# Minibinder design against ApaG

The target was the Co2+/Mg2+ efflux protein ApaG from Bacteroidota.

Target sequence: MQALTTHGIRIGVESDFRPGQSFPHRSQYLHVYTIHIKNYNEYPVQLISRHWDITEGDGSKKVVDGPGVVGEQPLIEPEGFHSYSSFCVLAFPLGRMSGYYTMIRLDTGEAFNVDIPAFNLVVPDLLN

Starting binder sequence: MKEKFIVLILEIPADGKRHRLELTVPETREGFKRFFDKVEEVKKELGVENYPHYEIQYKESKTGKPSDLTVTSEPQ

Structure prediction before any mutation:
Amino acid sequence: MQALTTHGIRIGVESDFRPGQSFPHRSQYLHVYTIHIKNYNEYPVQLISRHWDITEGDGSKKVVDGPGVVGEQPLIEPEGFHSYSSFCVLAFPLGRMSGYYTMIRLDTGEAFNVDIPAFNLVVPDLLN
Amino acid sequence: MKEKFIVLILEIPADGKRHRLELTVPETREGFKRFFDKVEEVKKELGVENYPHYEIQYKESKTGKPSDLTVTSEPQ
Repeated sequence: MQALTTHGIRIGVESDFRPGQSFPHRSQYLHVYTIHIKNYNEYPVQLISRHWDITEGDGSKKVVDGPGVVGEQPLIEPEGFHSYSSFCVLAFPLGRMSGYYTMIRLDTGEAFNVDIPAFNLVVPDLLN
Repeated sequence: MKEKFIVLILEIPADGKRHRLELTVPETREGFKRFFDKVEEVKKELGVENYPHYEIQYKESKTGKPSDLTVTSEPQ
């Protein structure tokens, strides 16, 4: 698991390739990733939006911006935890994700960005 | 048994809008194939056939039943 801590918020990431839900003949390589969020601050925070930078194996780049995660803007209490999973579909057997969440601290209303550790999305058998 | 259904969610920007596609499918190869087929249909209708569908959000379905595709469009 790769992890980063920004502004007292720890983001951990795990990912895995899903061969059973991938269609290589269509250039569709499905990966699942799980995000773990821990708030080490003494104030509650709320996740407002996500930003992803996604790089395919051919070097092409894609951006995702959207509100919340999985339709939610979770409130995370001090020492609280939130986790969710999503999929990334790549056209190539190798790619990379990185990005950030925008959060607010609820005691002041101040917004800040929390870095998501970069991680590779790899189809193991096709890299041989 | 029906606890193996998932809601797949994809957001496609087109024409200054964000189009949110939702489909409930079984968590199987066939279910994902149906989702991808529906996504390609919508991309064609929106005129964005080359748009890569890279982030797909999901959650467990509460209904345990497949659904029709829902498309909700909102200004960017």

Nothing was measured in the lab; all structures and effects on binding are a model's predictions.

## Strand 3 and helix 1

I56F, in binder strand 3, was computed to be unfavorable. Like isoleucine, phenylalanine paired its backbone with target F87 and packed against F87 and V89. It added a backbone hydrogen bond to target S86, but binder E11 lost its salt bridge to target R50. The larger ring may have shifted how the binder sat.

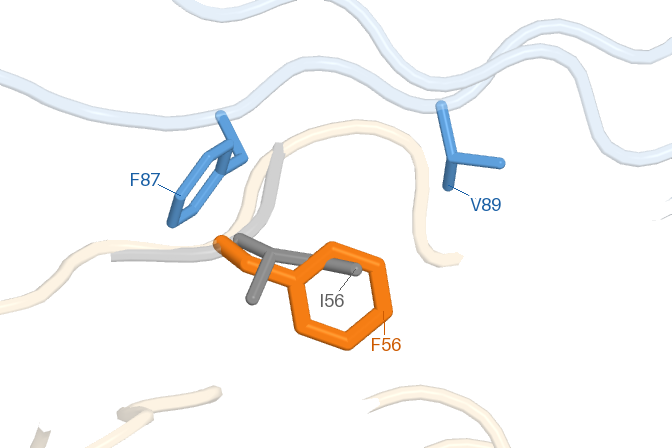
I56F beside target F87 and V89, with the old side chain gray, the new one orange and target residues blue. Only one of the repeated predictions is pictured each time, with dashes for its possible hydrogen bonds; the text goes by what most predictions agree on, which may be fewer bonds.

E40K, in helix 1, left predicted binding essentially unchanged. Glutamate had only grazed target Q28 and lysine made no lasting contact, so charge here probably mattered little.

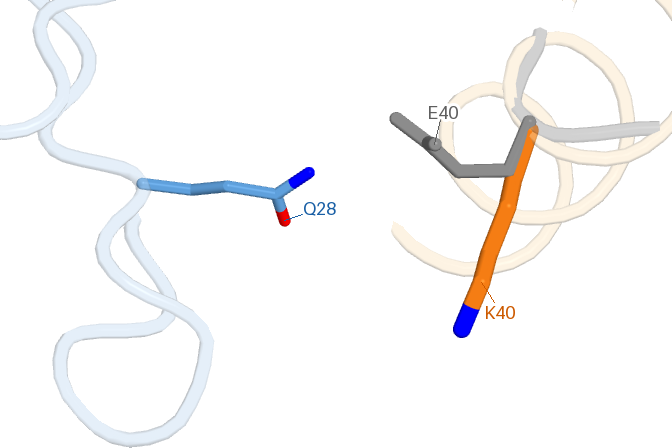
E40K beside target Q28.

Combining R29M, F36L, D37E and Q57I gave a large predicted loss. The original residues had touched the target's G20–Q28 loop, V70 and V89. The mutant could not be placed reliably, and no single mutation could be blamed.

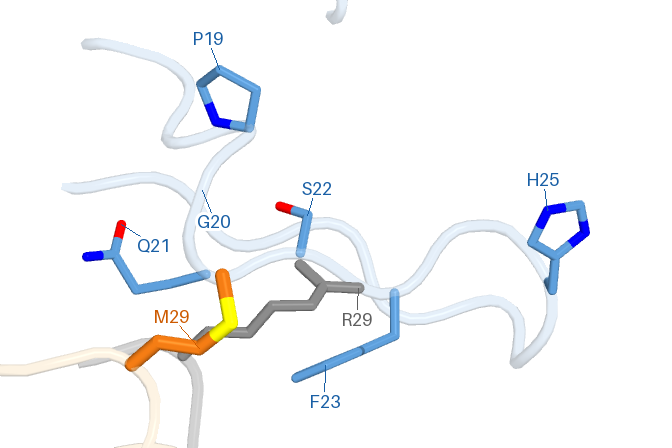
R29M beside target residues P19 to F23 and H25.

With L8M, R20Y, F32Y and E55Q together, predicted binding was reduced. Binder positions 8 and 32 kept their packing, including on target F87, and position 20 stayed marginal. Q55 hydrogen-bonded to target Y33 and R50 but lacked glutamate's salt bridge to R50 and hydrogen bond to W52. The missing charge was a plausible cause, though not an isolated one.

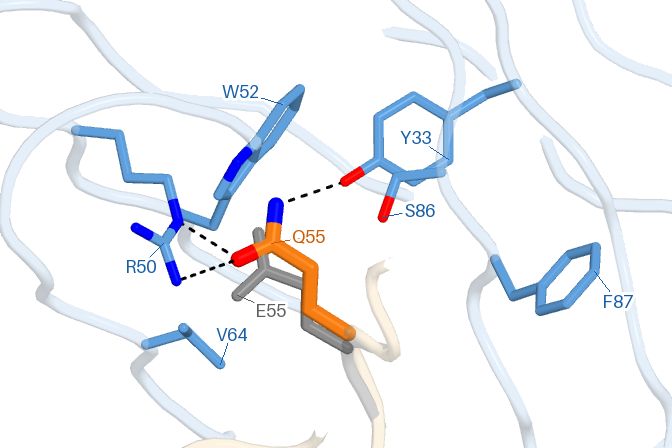
E55Q among target Y33, R50, W52, V64, S86 and F87.

## Around target F23 and R50

R29W, in helix 1, was computed to be strongly unfavorable. Arginine had hydrogen-bonded to the backbone of target G20 and S22 while packing on F23. Tryptophan kept only the packing, and binder F36 lost contact with target Q28. A flexible, positive side chain probably suited this loop better than a bulky ring.

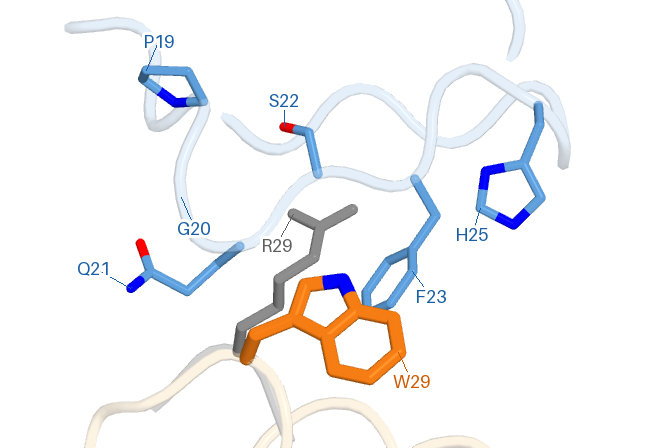
R29W beside target residues P19 to F23 and H25.

F36M, on the same helix, brought a predicted loss. Phenylalanine had rested against target F23, Q28 and V89, whereas methionine merely brushed Q28. The broad ring likely filled a space that the slimmer chain could not.

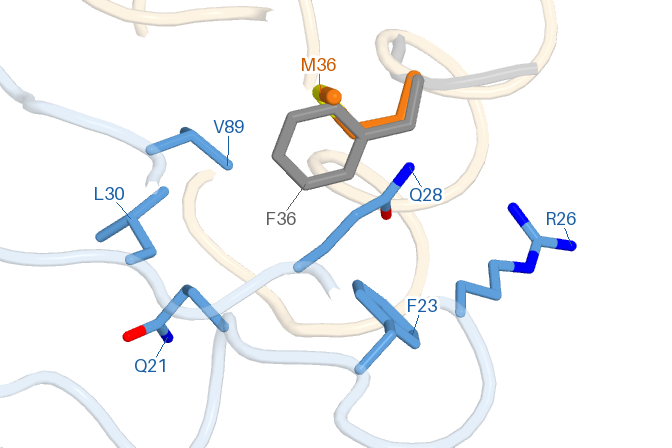
F36M among target Q21, F23, R26, Q28, L30 and V89.

E55D, in strand 3, reduced predicted binding. Aspartate kept the salt bridge to target R50 but no longer packed on it, and hydrogen-bonded to Y33 instead of W52. Backbone pairing with target V89 moved from binder Y54 to H53. Charge alone seemed insufficient without glutamate's reach.

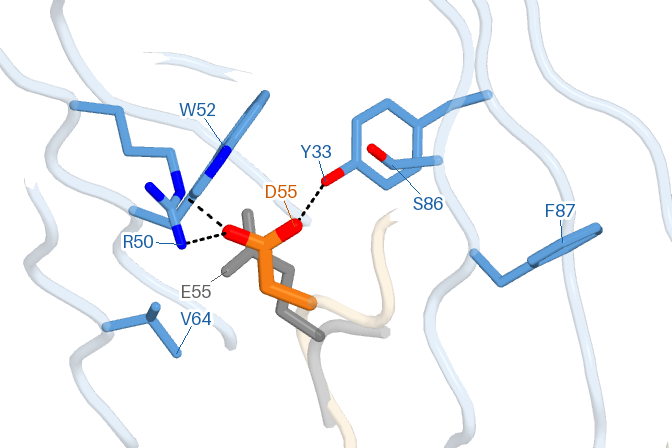
E55D among target Y33, R50, W52, V64, S86 and F87.

The mutant carrying R29F, F36Y, I56D and Q57E showed a large predicted loss. No dependable binding arrangement emerged. Placing aspartate against hydrophobic target F87 and V89 may have been costly, but the other mutations also altered interface residues.

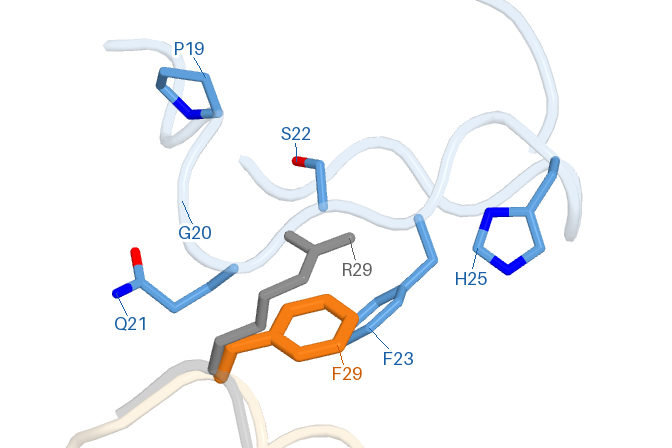
R29F beside target P19 to F23 and H25, with the mutant laid onto the earlier design's pose.

## The loop leading into strand 3

R29K, H53P, Y54F and Y58I together sharply reduced predicted binding. K29 packed on the target loop without arginine's hydrogen bonds, P53 only skimmed target V89, and F54 kept tyrosine's contacts while adding target E56. I58 retained target F87 but lost S85 and S86. The individual effects could not be separated.

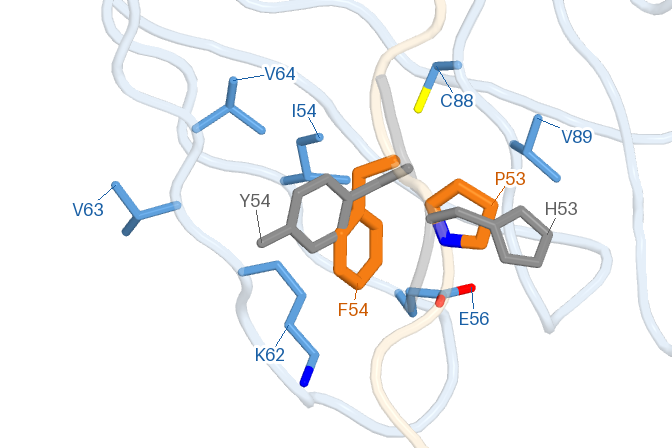
Y54F and H53P among target I54, E56, K62 to V64, C88 and V89.

H53P alone improved predicted binding and became the current lead. Histidine had packed on target V89; proline instead lay against target I54, E56 and K62, with a backbone hydrogen bond to K62. Binder N50 and Y51 also gained hydrogen bonds to K62, and binder P52 reached target L90. Proline's restricted backbone may have set the loop into a better-fitting shape, which it had not adopted in the preceding combination.

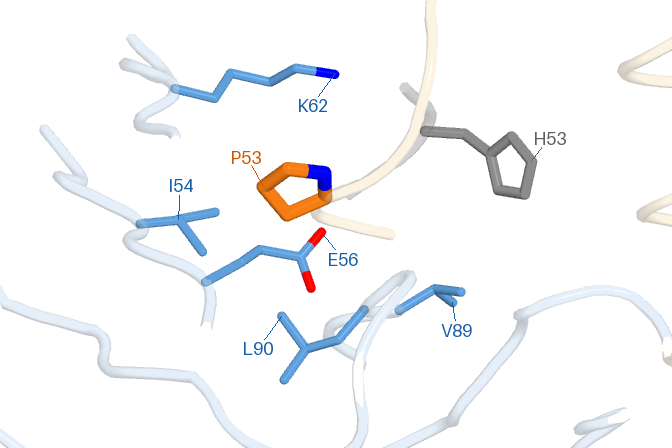
H53P among target I54, E56, K62, V89 and L90, with the old binder laid onto the new pose.

## Helix 1 and the binder's loops

K33E, in helix 1, made no clear difference to predicted binding and was not kept. Both residues packed on target F23, and glutamate replaced a like-charge encounter with target R26 by a salt bridge. Such a pair may be worth little where water competes for the charges.

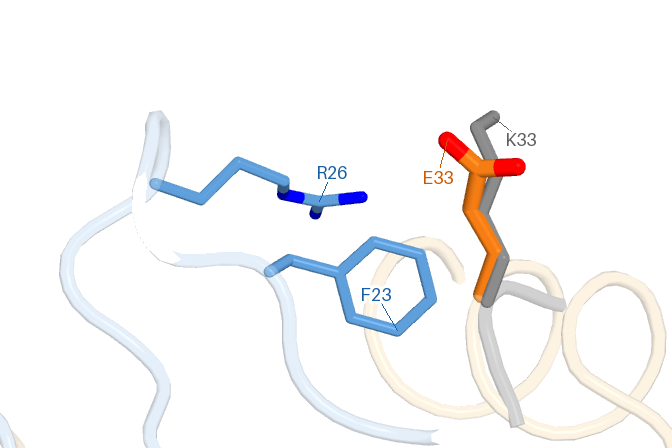
K33E beside target F23 and R26.

The set I6F, R29A, F32M and P53A was computed to be unfavorable. Binder F6 gained packing on target F87 while M32 lost it, and A29 kept only target F23. With alanine at 53, the loop's hydrogen bonds to target K62 disappeared. That fitted a shaping role for proline, although the other mutations could have contributed.

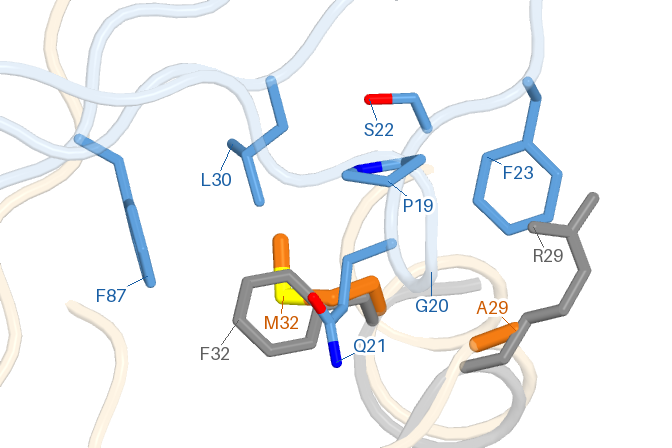
R29A and F32M among target P19 to F23, L30 and F87.

E27D, K33E, K59F and T63S jointly gave a predicted gain, and all were carried into the current lead. At the end of strand 3, F59 packed on target V70, which lysine had hardly reached in the previous lead. E33 bridged to target R26, D27 gave up a salt bridge to target R18, and position 63 stayed clear of the target. Binder I6 also settled against target F87, and R29 gained a hydrogen bond to the target P19 backbone. Since K33E alone had been neutral, F59 was a plausible contributor, but it was never tested separately.

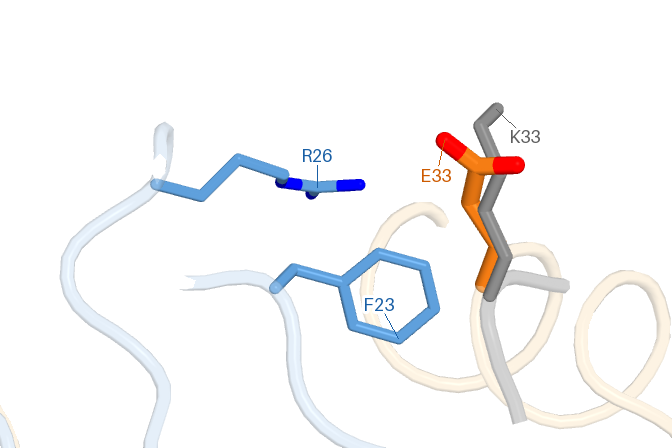
K33E beside target F23 and R26.

## Charged positions across the interface

E11R, in strand 1, caused a large predicted loss. Glutamate had formed a salt bridge with target R50, and the mutant had no reliable placement on the target. Repulsion between the two arginines was a likely reason.

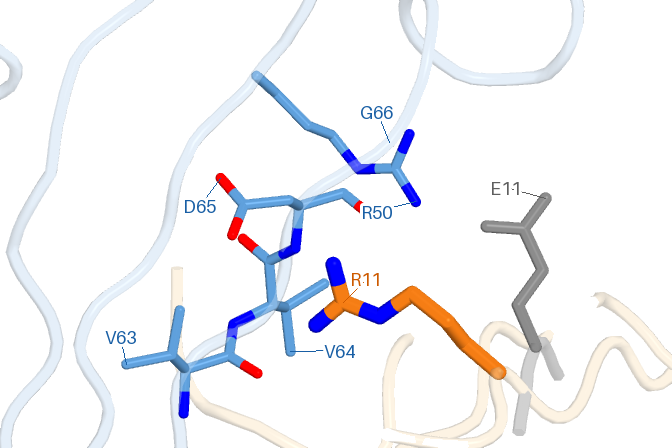
E11R near target R50 and V63 to G66, with the mutant laid onto the earlier design's pose.

Predicted binding stayed about level with R29K, and the current lead kept arginine. Lysine packed on target G20 and F23 without the hydrogen bonds to the backbone of P19, G20 and S22. Those bonds therefore seemed dispensable as long as a long, positive side chain remained.

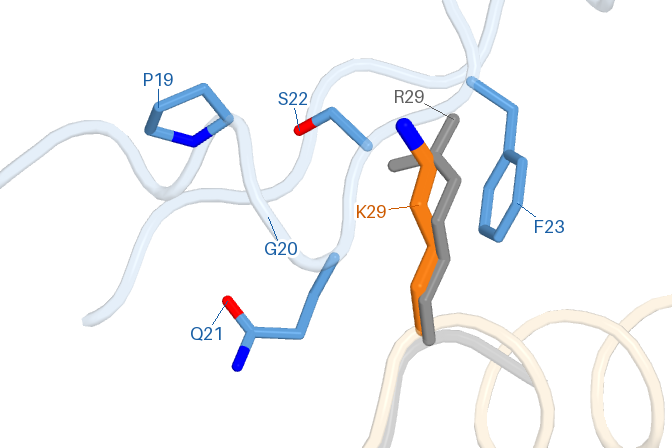
R29K beside target residues P19 to F23.

R18Q, P53R, E55I and Q57R in combination were computed to be strongly unfavorable. Binder position 18 lost only a faint contact with target P67. R53 abandoned target I54, E56 and K62, while I55 packed on target I54 and V64 but lost R50 and W52. R57 touched target V70 without glutamine's hydrogen bond, displacing or at least accompanying the loss of binder F59's contact there. Several disruptions probably added up.

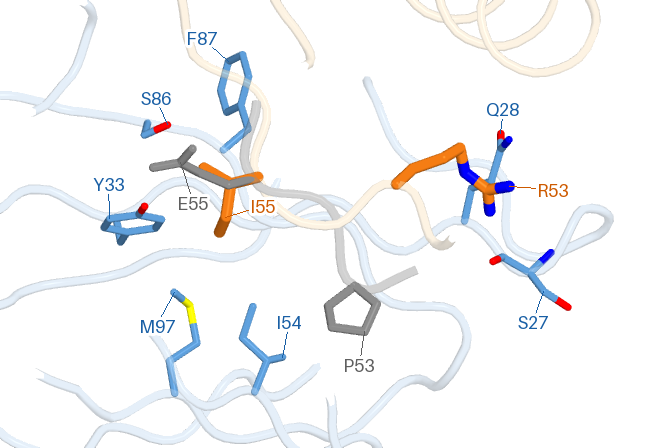
P53R and E55I with target S27, Q28, Y33, I54, S86, F87 and M97, the old binder laid onto the new pose.

E33L was computed to be roughly neutral and was not adopted. Leucine kept the packing on target F23 without the salt bridge to R26, again suggesting that charge at this position mattered little.

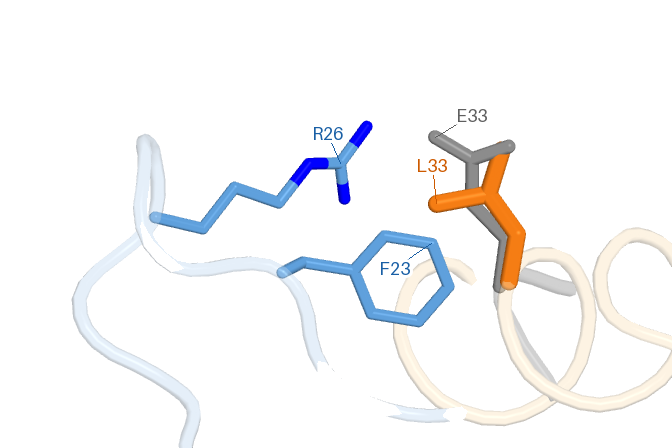
E33L beside target F23 and R26.

For E11H, R29M, E33K and D37G together, predicted binding fell steeply. H11 lost the salt bridge to target R50, K33 and G37 lost theirs to target R26, and M29 kept only packing on target F23. Glycine may also have weakened the helix. Earlier mutants suggested position 33 was the least likely cause.

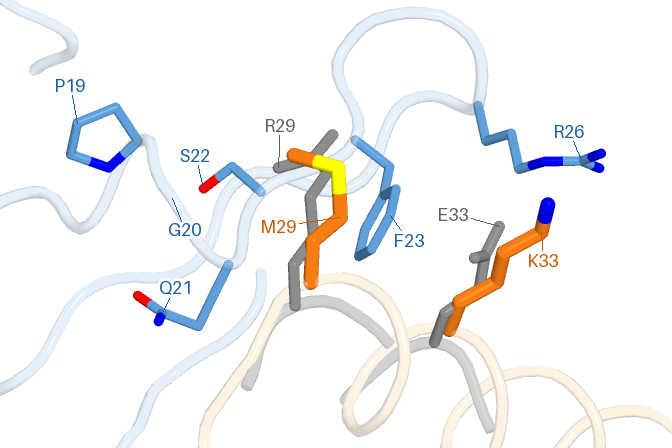
R29M and E33K beside target P19 to F23 and R26.

## The whole interface

The best design carried E27D, K33E, H53P, K59F and T63S. Its predicted binding was greatly improved over the start, with a confidently modelled interface.

Final binder sequence: MKEKFIVLILEIPADGKRHRLELTVPDTREGFERFFDKVEEVKKELGVENYPPYEIQYFESKSGKPSDLTVTSEPQ

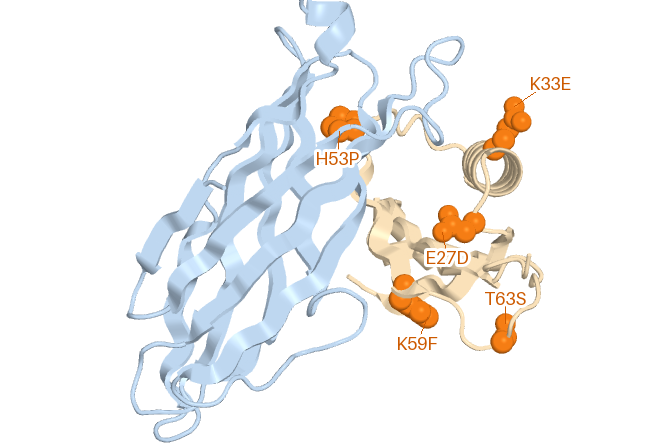
The final complex, with the target pale blue, the binder pale orange and side chains that differ from the start as orange spheres.

The predictions favored a binder strand paired with the target's sheet, through binder Y54 to target V89 and binder I56 to target F87. Isoleucine was preferred to phenylalanine at 56. Binder I6, L8, F32 and Y58 also surrounded target F87, and F59 covered target V70, although their separate contributions were not established. Proline at 53 was favored ahead of the strand, where the loop could engage target K62.

Target R50 called for acidic partners: glutamate at binder position 11, and glutamate rather than the shorter aspartate at 55. On helix 1, the predictions favored phenylalanine at 36 and arginine or lysine at 29, both against target F23. Position 33 accepted lysine, glutamate or leucine, and 40 tolerated charge reversal. The clearest things to avoid, by prediction, were arginine at 11 facing target R50 and tryptophan at 29 against the target's P19–F23 loop.